The binder covers a mostly helical surface on a four helix bundle protein from the Microgenomates group. A nonpolar patch lies between basic side chains there, with a cluster of acidic residues to one side. Every structure and binding effect described here is computed, not measured.

The target sequence: MDQEGRNIHERIFRFALLVLRFVRLIPQTIENKVIIHQLAKSVTSIGANSQEADGSESKKDFIHKFLIARKEAKETNYWIRLVCAHNCKNLELVNQGKKLFDEGEELVKIISAIVKNTRRTQ

The starting design, a 76-residue minibinder: DLPTKADYDRIRARIDRLAAEYRGRGNPRIDAIIDRAERTLDAAPDEADPEVLAAHLFDLNVYADRILKEAALADD

This is the structural model for those sequences.
């Protein structure tokens, strides 16, 4: 596994820890609890799928697992954006959410590049 | 501190300044972020609903900060 591959797994793990910490800042209203549940589920699924890709026996399975991870990252980014917009008066939440959304969008780009590069190497 | 149209006008001006300074300098990542920001500006909400406005402001501020981060990386 090259440096890019090792770096992405560490970034995903760190991202998940930061997002799980972030959910503690979200006010515990009925509608926010729905978002908290979805956010925790999607962010933990990113790493679960990307780690399974390392164990893949085929290029097709490797690509499939990373595409699932990318889907989960896009979903995570959506929930961060939604909860920050809905709770826009909570400036600490919004400020931390912006940083996490930015990192999440970078993860989507990196995963997309991994998939593209894997397809090119046949 | 609910977001207002004035907040939207301020971020529009910030995006315009960043585009003037950084677009077309051979950095495709910056060019792509500027394009994304401008499309978000063009999709400006017609209504004064603060939460819809907050979502747009959230996106635009993220894009503006990312342009600056990419510009700083290019200087290294």

Substitutions are always in the binder. Each candidate is built on the baseline, the best design so far, and compared with it.

Do E51Y and A55D improve or worsen binding? In the binder's third helix, E51 hydrogen-bonds to target H86, while A55 grazes target R81 and A85. They greatly worsen predicted binding, and no reliable pose emerges. Losing the hydrogen bond or crowding a charge into alanine's small space could be responsible.

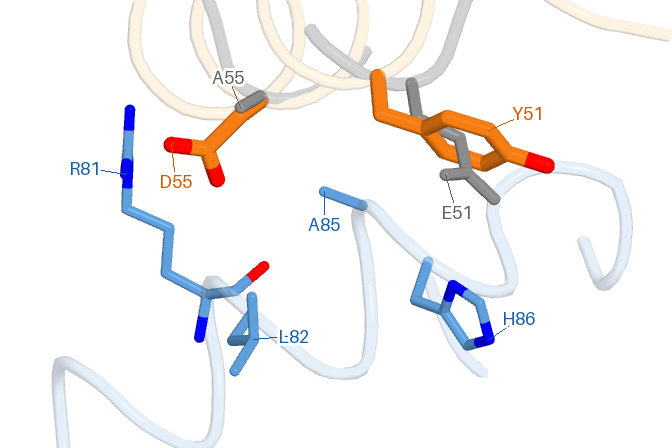
E51Y and A55D are overlaid near target R81, A85 and H86, with old side chains gray, new ones orange and target residues blue. Here and below, any dashes link polar atoms that lie close in one sampled model; the description keeps to bonds found in a majority of the models.

If we swap in L2Y, F58Y, D59T and R66K, does the binder hold on differently? Its loop residue L2 touches target K89. On helix 3, F58 nestles among target R81, C84, G97, K98 and F101, D59 pairs with target R81, and R66 with target D102 and E106. Yes, its predicted hold weakens. The binder relocates, putting Y2 by target R24, Y58 against target A40, K41 and T44, and K66 by target E52. The original surface presumably fits less well.

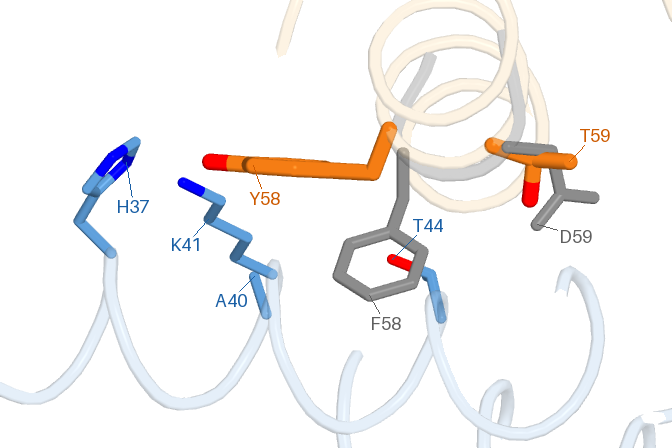
An overlay shows F58Y and D59T with target A40, K41 and T44.

True or false: D1L, A54I, D59E and R66N would cost some binding? Terminal D1 brushes target K89, A54 on helix 3 rests against target C88, and D59 and R66 make the salt bridges just described. True, the predicted loss is large, with no dependable placement. Short, neutral asparagine probably cannot replace arginine between the target's acids, though the other substitutions may contribute.

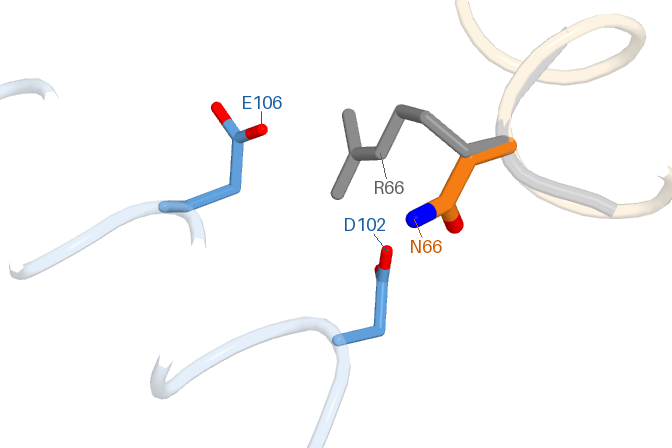
R66N is overlaid beside target D102 and E106.

Do R29Q, F58R, D59T and K69Q help or hurt? R29 on helix 2 pairs with target E106, F58 fills the nonpolar patch, and D59 and K69 on helix 3 pair with target R81 and D102, respectively. They hurt predicted binding badly, leaving the pose uncertain. Removing salt bridges while bringing arginine near target R81 and K98 likely trades attraction for repulsion.

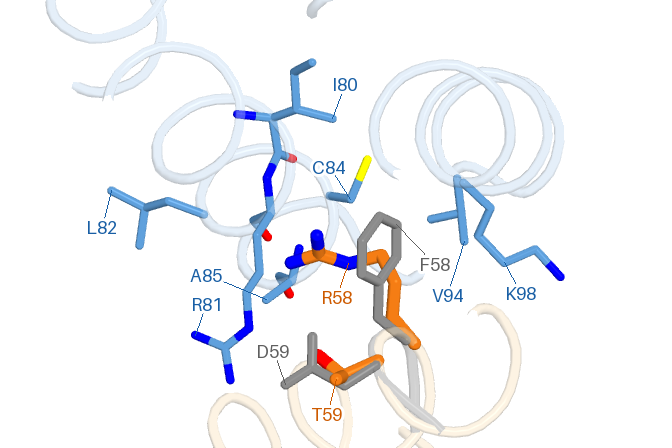
F58R and D59T are overlaid near target R81, C84 and K98.

Does R29N alone change the hold? Binder R29 pairs with target E106 but also lies near the like charge of target K109. Yes, the modelled hold is weaker. N29 makes no lasting contact, and binder V62 and R66 lose their packing against target D102 and E106, respectively. Arginine's reach and attraction seem to outweigh the nearby repulsion.

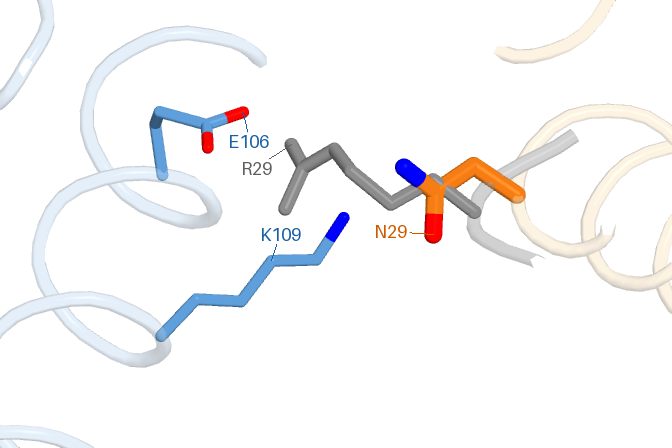
R29N appears with target E106 and K109.

True or false: I33T, at a helix 2 position with no persistent target contact, would cost binding? False; predicted binding improves, and this candidate becomes the baseline. T33 makes no persistent contact either, so the contacts do not explain the gain.

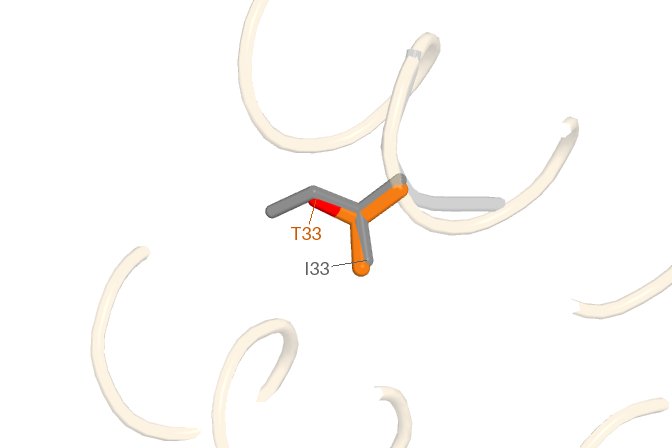
I33T is shown with no target residue near enough to draw.

Is binding better or worse with F58L and K69Y? Binder F58 sits in the nonpolar patch, and K69 forms a salt bridge with target D102. It is predicted to be much worse, with no trustworthy pose. Leucine may fill the patch less fully than a ring, and tyrosine lacks lysine's charge, but the effects cannot be separated.

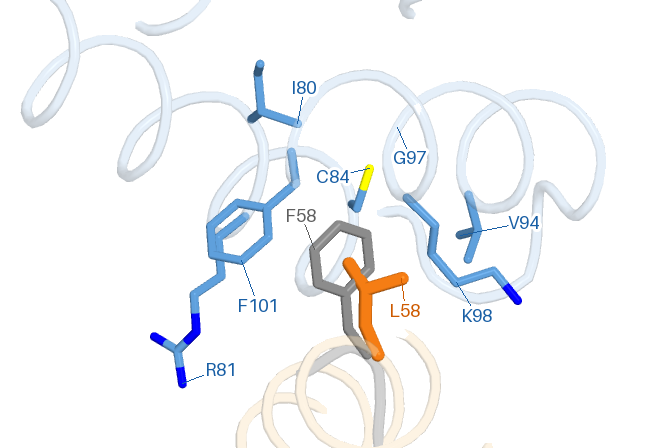
F58L is overlaid among target R81, C84, G97, K98 and F101.

If we swap in R66Y, does the grip change? R66 reaches from helix 3 to target D102 and E106. Yes, the computed grip weakens sharply, and the binder finds no convincing position. This lone substitution suggests that the acidic pair needs a positive partner, which aromatic bulk cannot replace.

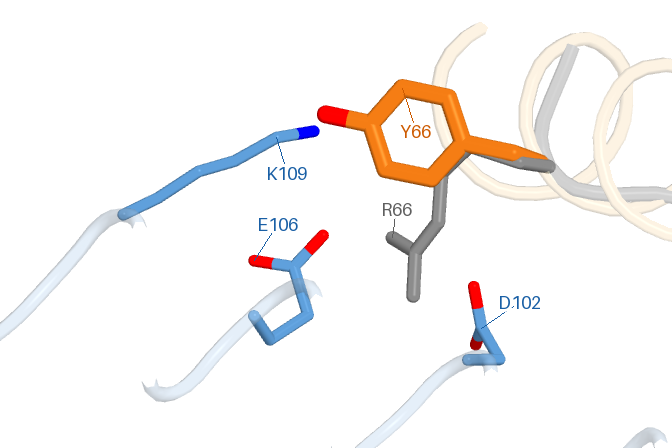
R66Y appears with target D102, E106 and K109.

True or false: N61D and Y63R would weaken binding? On helix 3, N61 only skims target K98, and Y63 has no regular partner. False; the prediction improves, and both join the baseline. D61 lies against target K98 in a salt bridge, and R63 pairs with target E105. Binder D59 lets go of target R81, which now hydrogen-bonds to the backbone of binder A55. Matching charges probably helps, though neither substitution is tested alone.

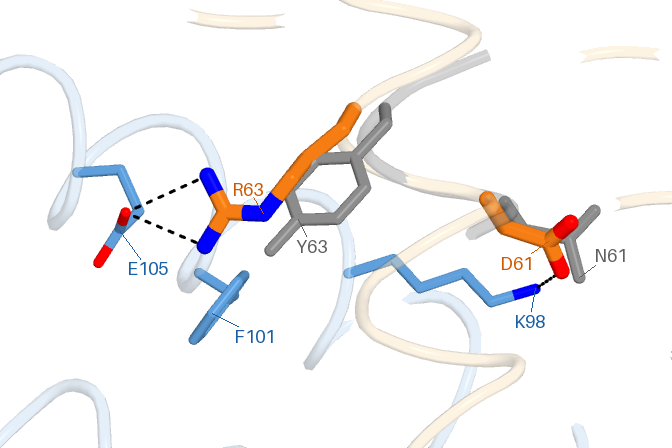
N61D and Y63R appear with target K98, F101 and E105.

Do A55G, H56Y, D59L and D76Q improve or worsen binding? Binder A55 offers its backbone to target R81, neighboring H56 grazes that arginine, D59 lightly touches target R81 and F101, and terminal D76 has no stable contact. They improve predicted binding, and all are carried forward. L59 settles against target R81 and F101, while G55 keeps the backbone bond, Y56 remains marginal and Q76 stays free. Leucine's nonpolar packing is a plausible cause, but it is not isolated.

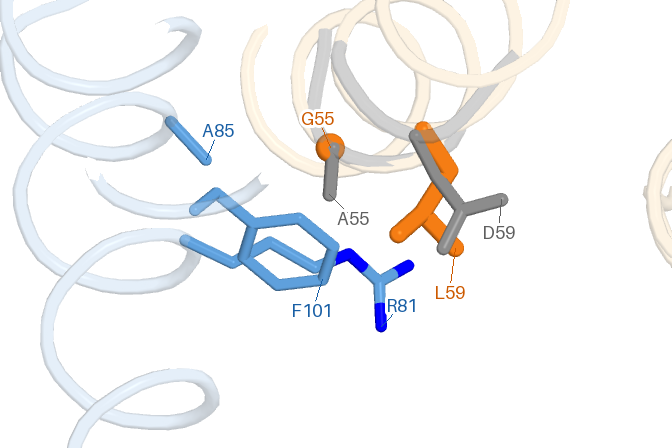
A55G and D59L appear with target R81, A85 and F101.

With E51F, A54L, F58I and R63H, does the binder hold on differently? Its E51 touches target A85 and H86, A54 meets target A85 and C88, F58 occupies the patch, and R63 pairs with target E105. Yes, it is predicted to lose much of its hold. It moves elsewhere, with F51 and L54 near target H37, I58 on target K41 and T44, and H63 on target F13. Altered shapes and a lost charge probably spoil the original fit.

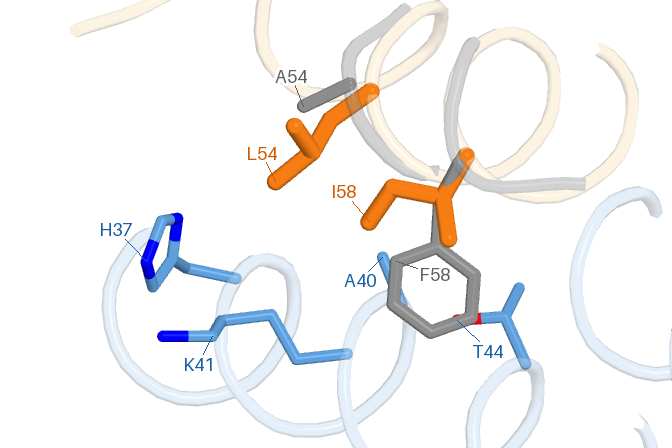
An overlay shows F58I and A54L with target H37, A40, K41 and T44.

True or false: F58E would cost binding? The binder's ring lies against target C84, G97 and F101, flanked by target R81 and K98. True, predicted binding falls steeply, and no pose is well supported. Despite those positive neighbors, the site appears to need nonpolar bulk, and burying a carboxylate is generally costly.

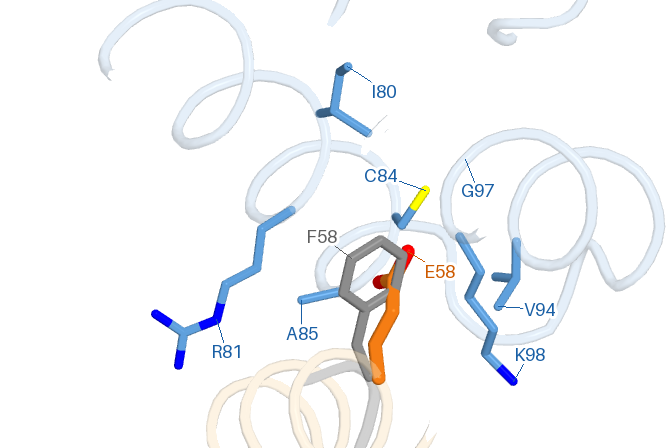
F58E is overlaid among target R81, C84, G97 and K98.

Do D1Q, A20G, L59P and R63Y help or hurt? Binder D1 brushes target K89, A20 on helix 1 has no steady partner, L59 leans on target R81 and F101, and R63 pairs with target E105. They hurt severely in the prediction, which cannot place the binder reliably. Proline may distort helix 3, compounding the removal of arginine's charge.

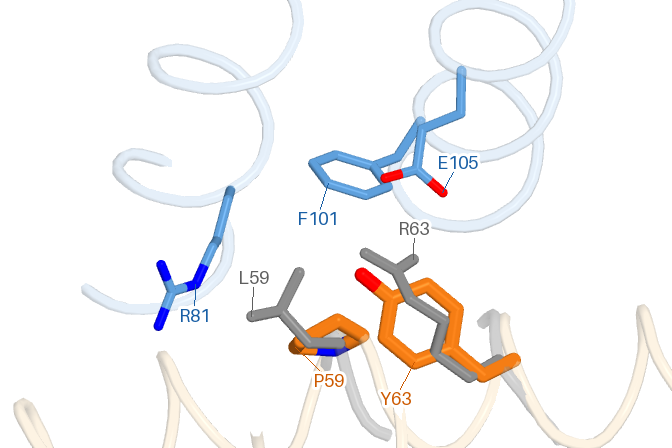
L59P and R63Y are overlaid near target R81, F101 and E105.

If we swap in V62K and R63H, is the hold any different? V62 on helix 3 fits against target K98, F101 and D102, beside the bridge from binder R63 to target E105. Yes, the expected hold is far weaker. In a different pose, K62 meets target A48 and H63 meets target F13. Lysine may be too long and polar for valine's place, and mostly neutral histidine is a poor substitute for arginine.

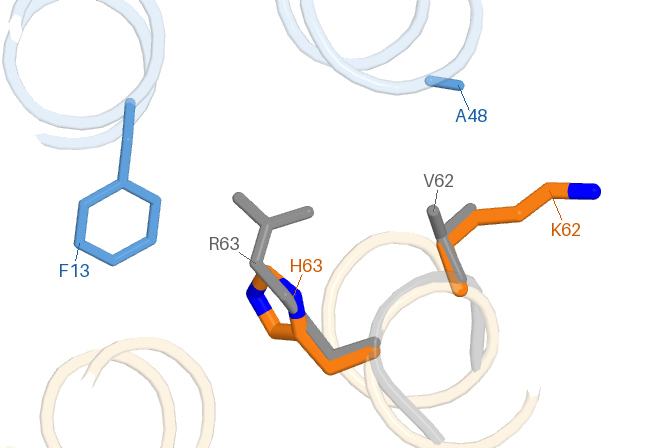
An overlay shows V62K and R63H with target F13 and A48.

True or false: E51L and R63A would sacrifice binding? Binder E51 hydrogen-bonds to target H86, and R63 pairs with target E105. True, and the computed loss is large. L51 only skims target A85, H86 and C88, A63 has no lasting contact, and a bridge from binder R36 to target E105 also disappears. Losing polar contacts at separate parts of the interface likely loosens it.

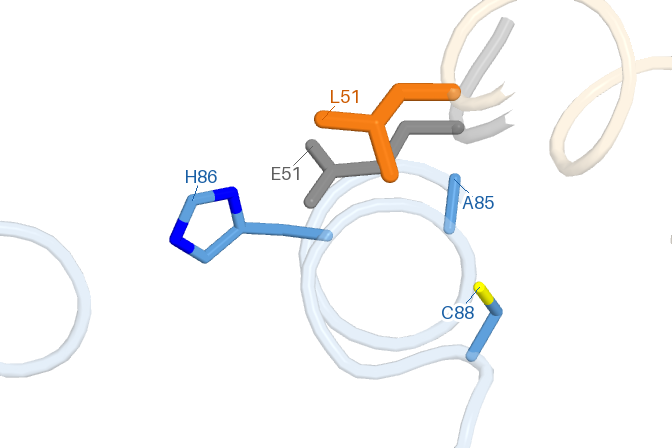
E51L appears with target A85, H86 and C88.

Does L2E improve or worsen binding? This loop leucine rests against target K89. Neither; the prediction looks about neutral, and the baseline keeps leucine. E2 retains the contact and adds a salt bridge to target K89, perhaps worth little because water competes for exposed charges.

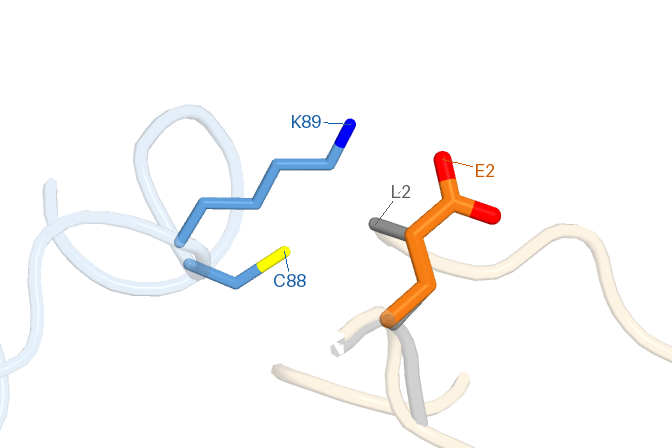
L2E appears with target C88 and K89.

Do R66A and K69E change the grip? Both original side chains pair with target D102, and R66 also engages target E106. Yes, the modelled grip is much weaker. A66 loses contact, and E69 puts a negative charge beside target D102, probably turning attraction into repulsion.

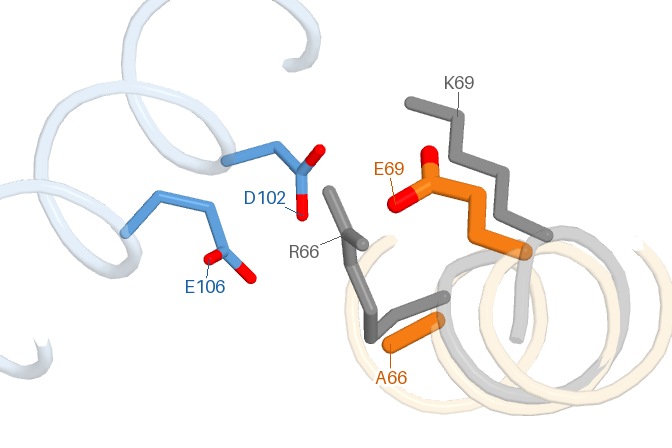
R66A and K69E appear with target D102 and E106.

True or false: E51G and V62K would cost binding? Binder E51 touches target A85 and H86, while V62 sits against target K98, F101 and D102. True, predicted binding drops greatly, without a credible pose. Glycine removes the hydrogen-bonding side chain, and lysine may be repelled by target K98; either could matter.

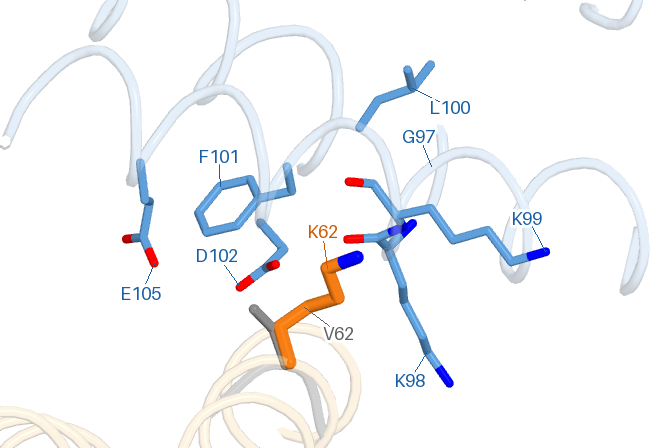
V62K is overlaid near target K98, F101 and D102.

The best design overall carries I33T, A55G, H56Y, D59L, N61D, Y63R and D76Q. It is predicted to bind far better than the starting design, with a confidently modelled interface.

Its sequence: DLPTKADYDRIRARIDRLAAEYRGRGNPRIDATIDRAERTLDAAPDEADPEVLAGYLFLLDVRADRILKEAALADQ

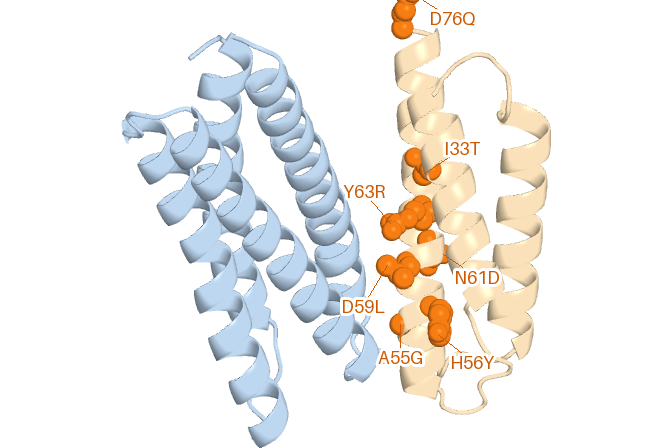
The final complex shows the target in pale blue and the binder in pale orange, with side chains that differ from the start as orange spheres.

The predictions favor a binder whose third helix presents a nonpolar center. That means phenylalanine at 58 against target C84, G97 and F101, with leucine at 59 and compact valine at 62 alongside. Nearby, they favor small residues at binder positions 54 and 55, and E51 to hydrogen-bond with target H86, although these preferences, like those at 59 and 62, rest on combined substitutions.

Around that center, they favor complementary charges: binder D61 for target K98, binder R36 and R63 for target E105, binder R29 and R66 for target E106, and binder R66 and K69 for target D102. Single substitutions give the clearest support to binder R29, F58 and R66, and to T33 outside the contact surface. The predictions argue against putting charge at binder positions 58 or 62, introducing proline into the contact helix, and removing or reversing the positive charges that face the target's acidic cluster.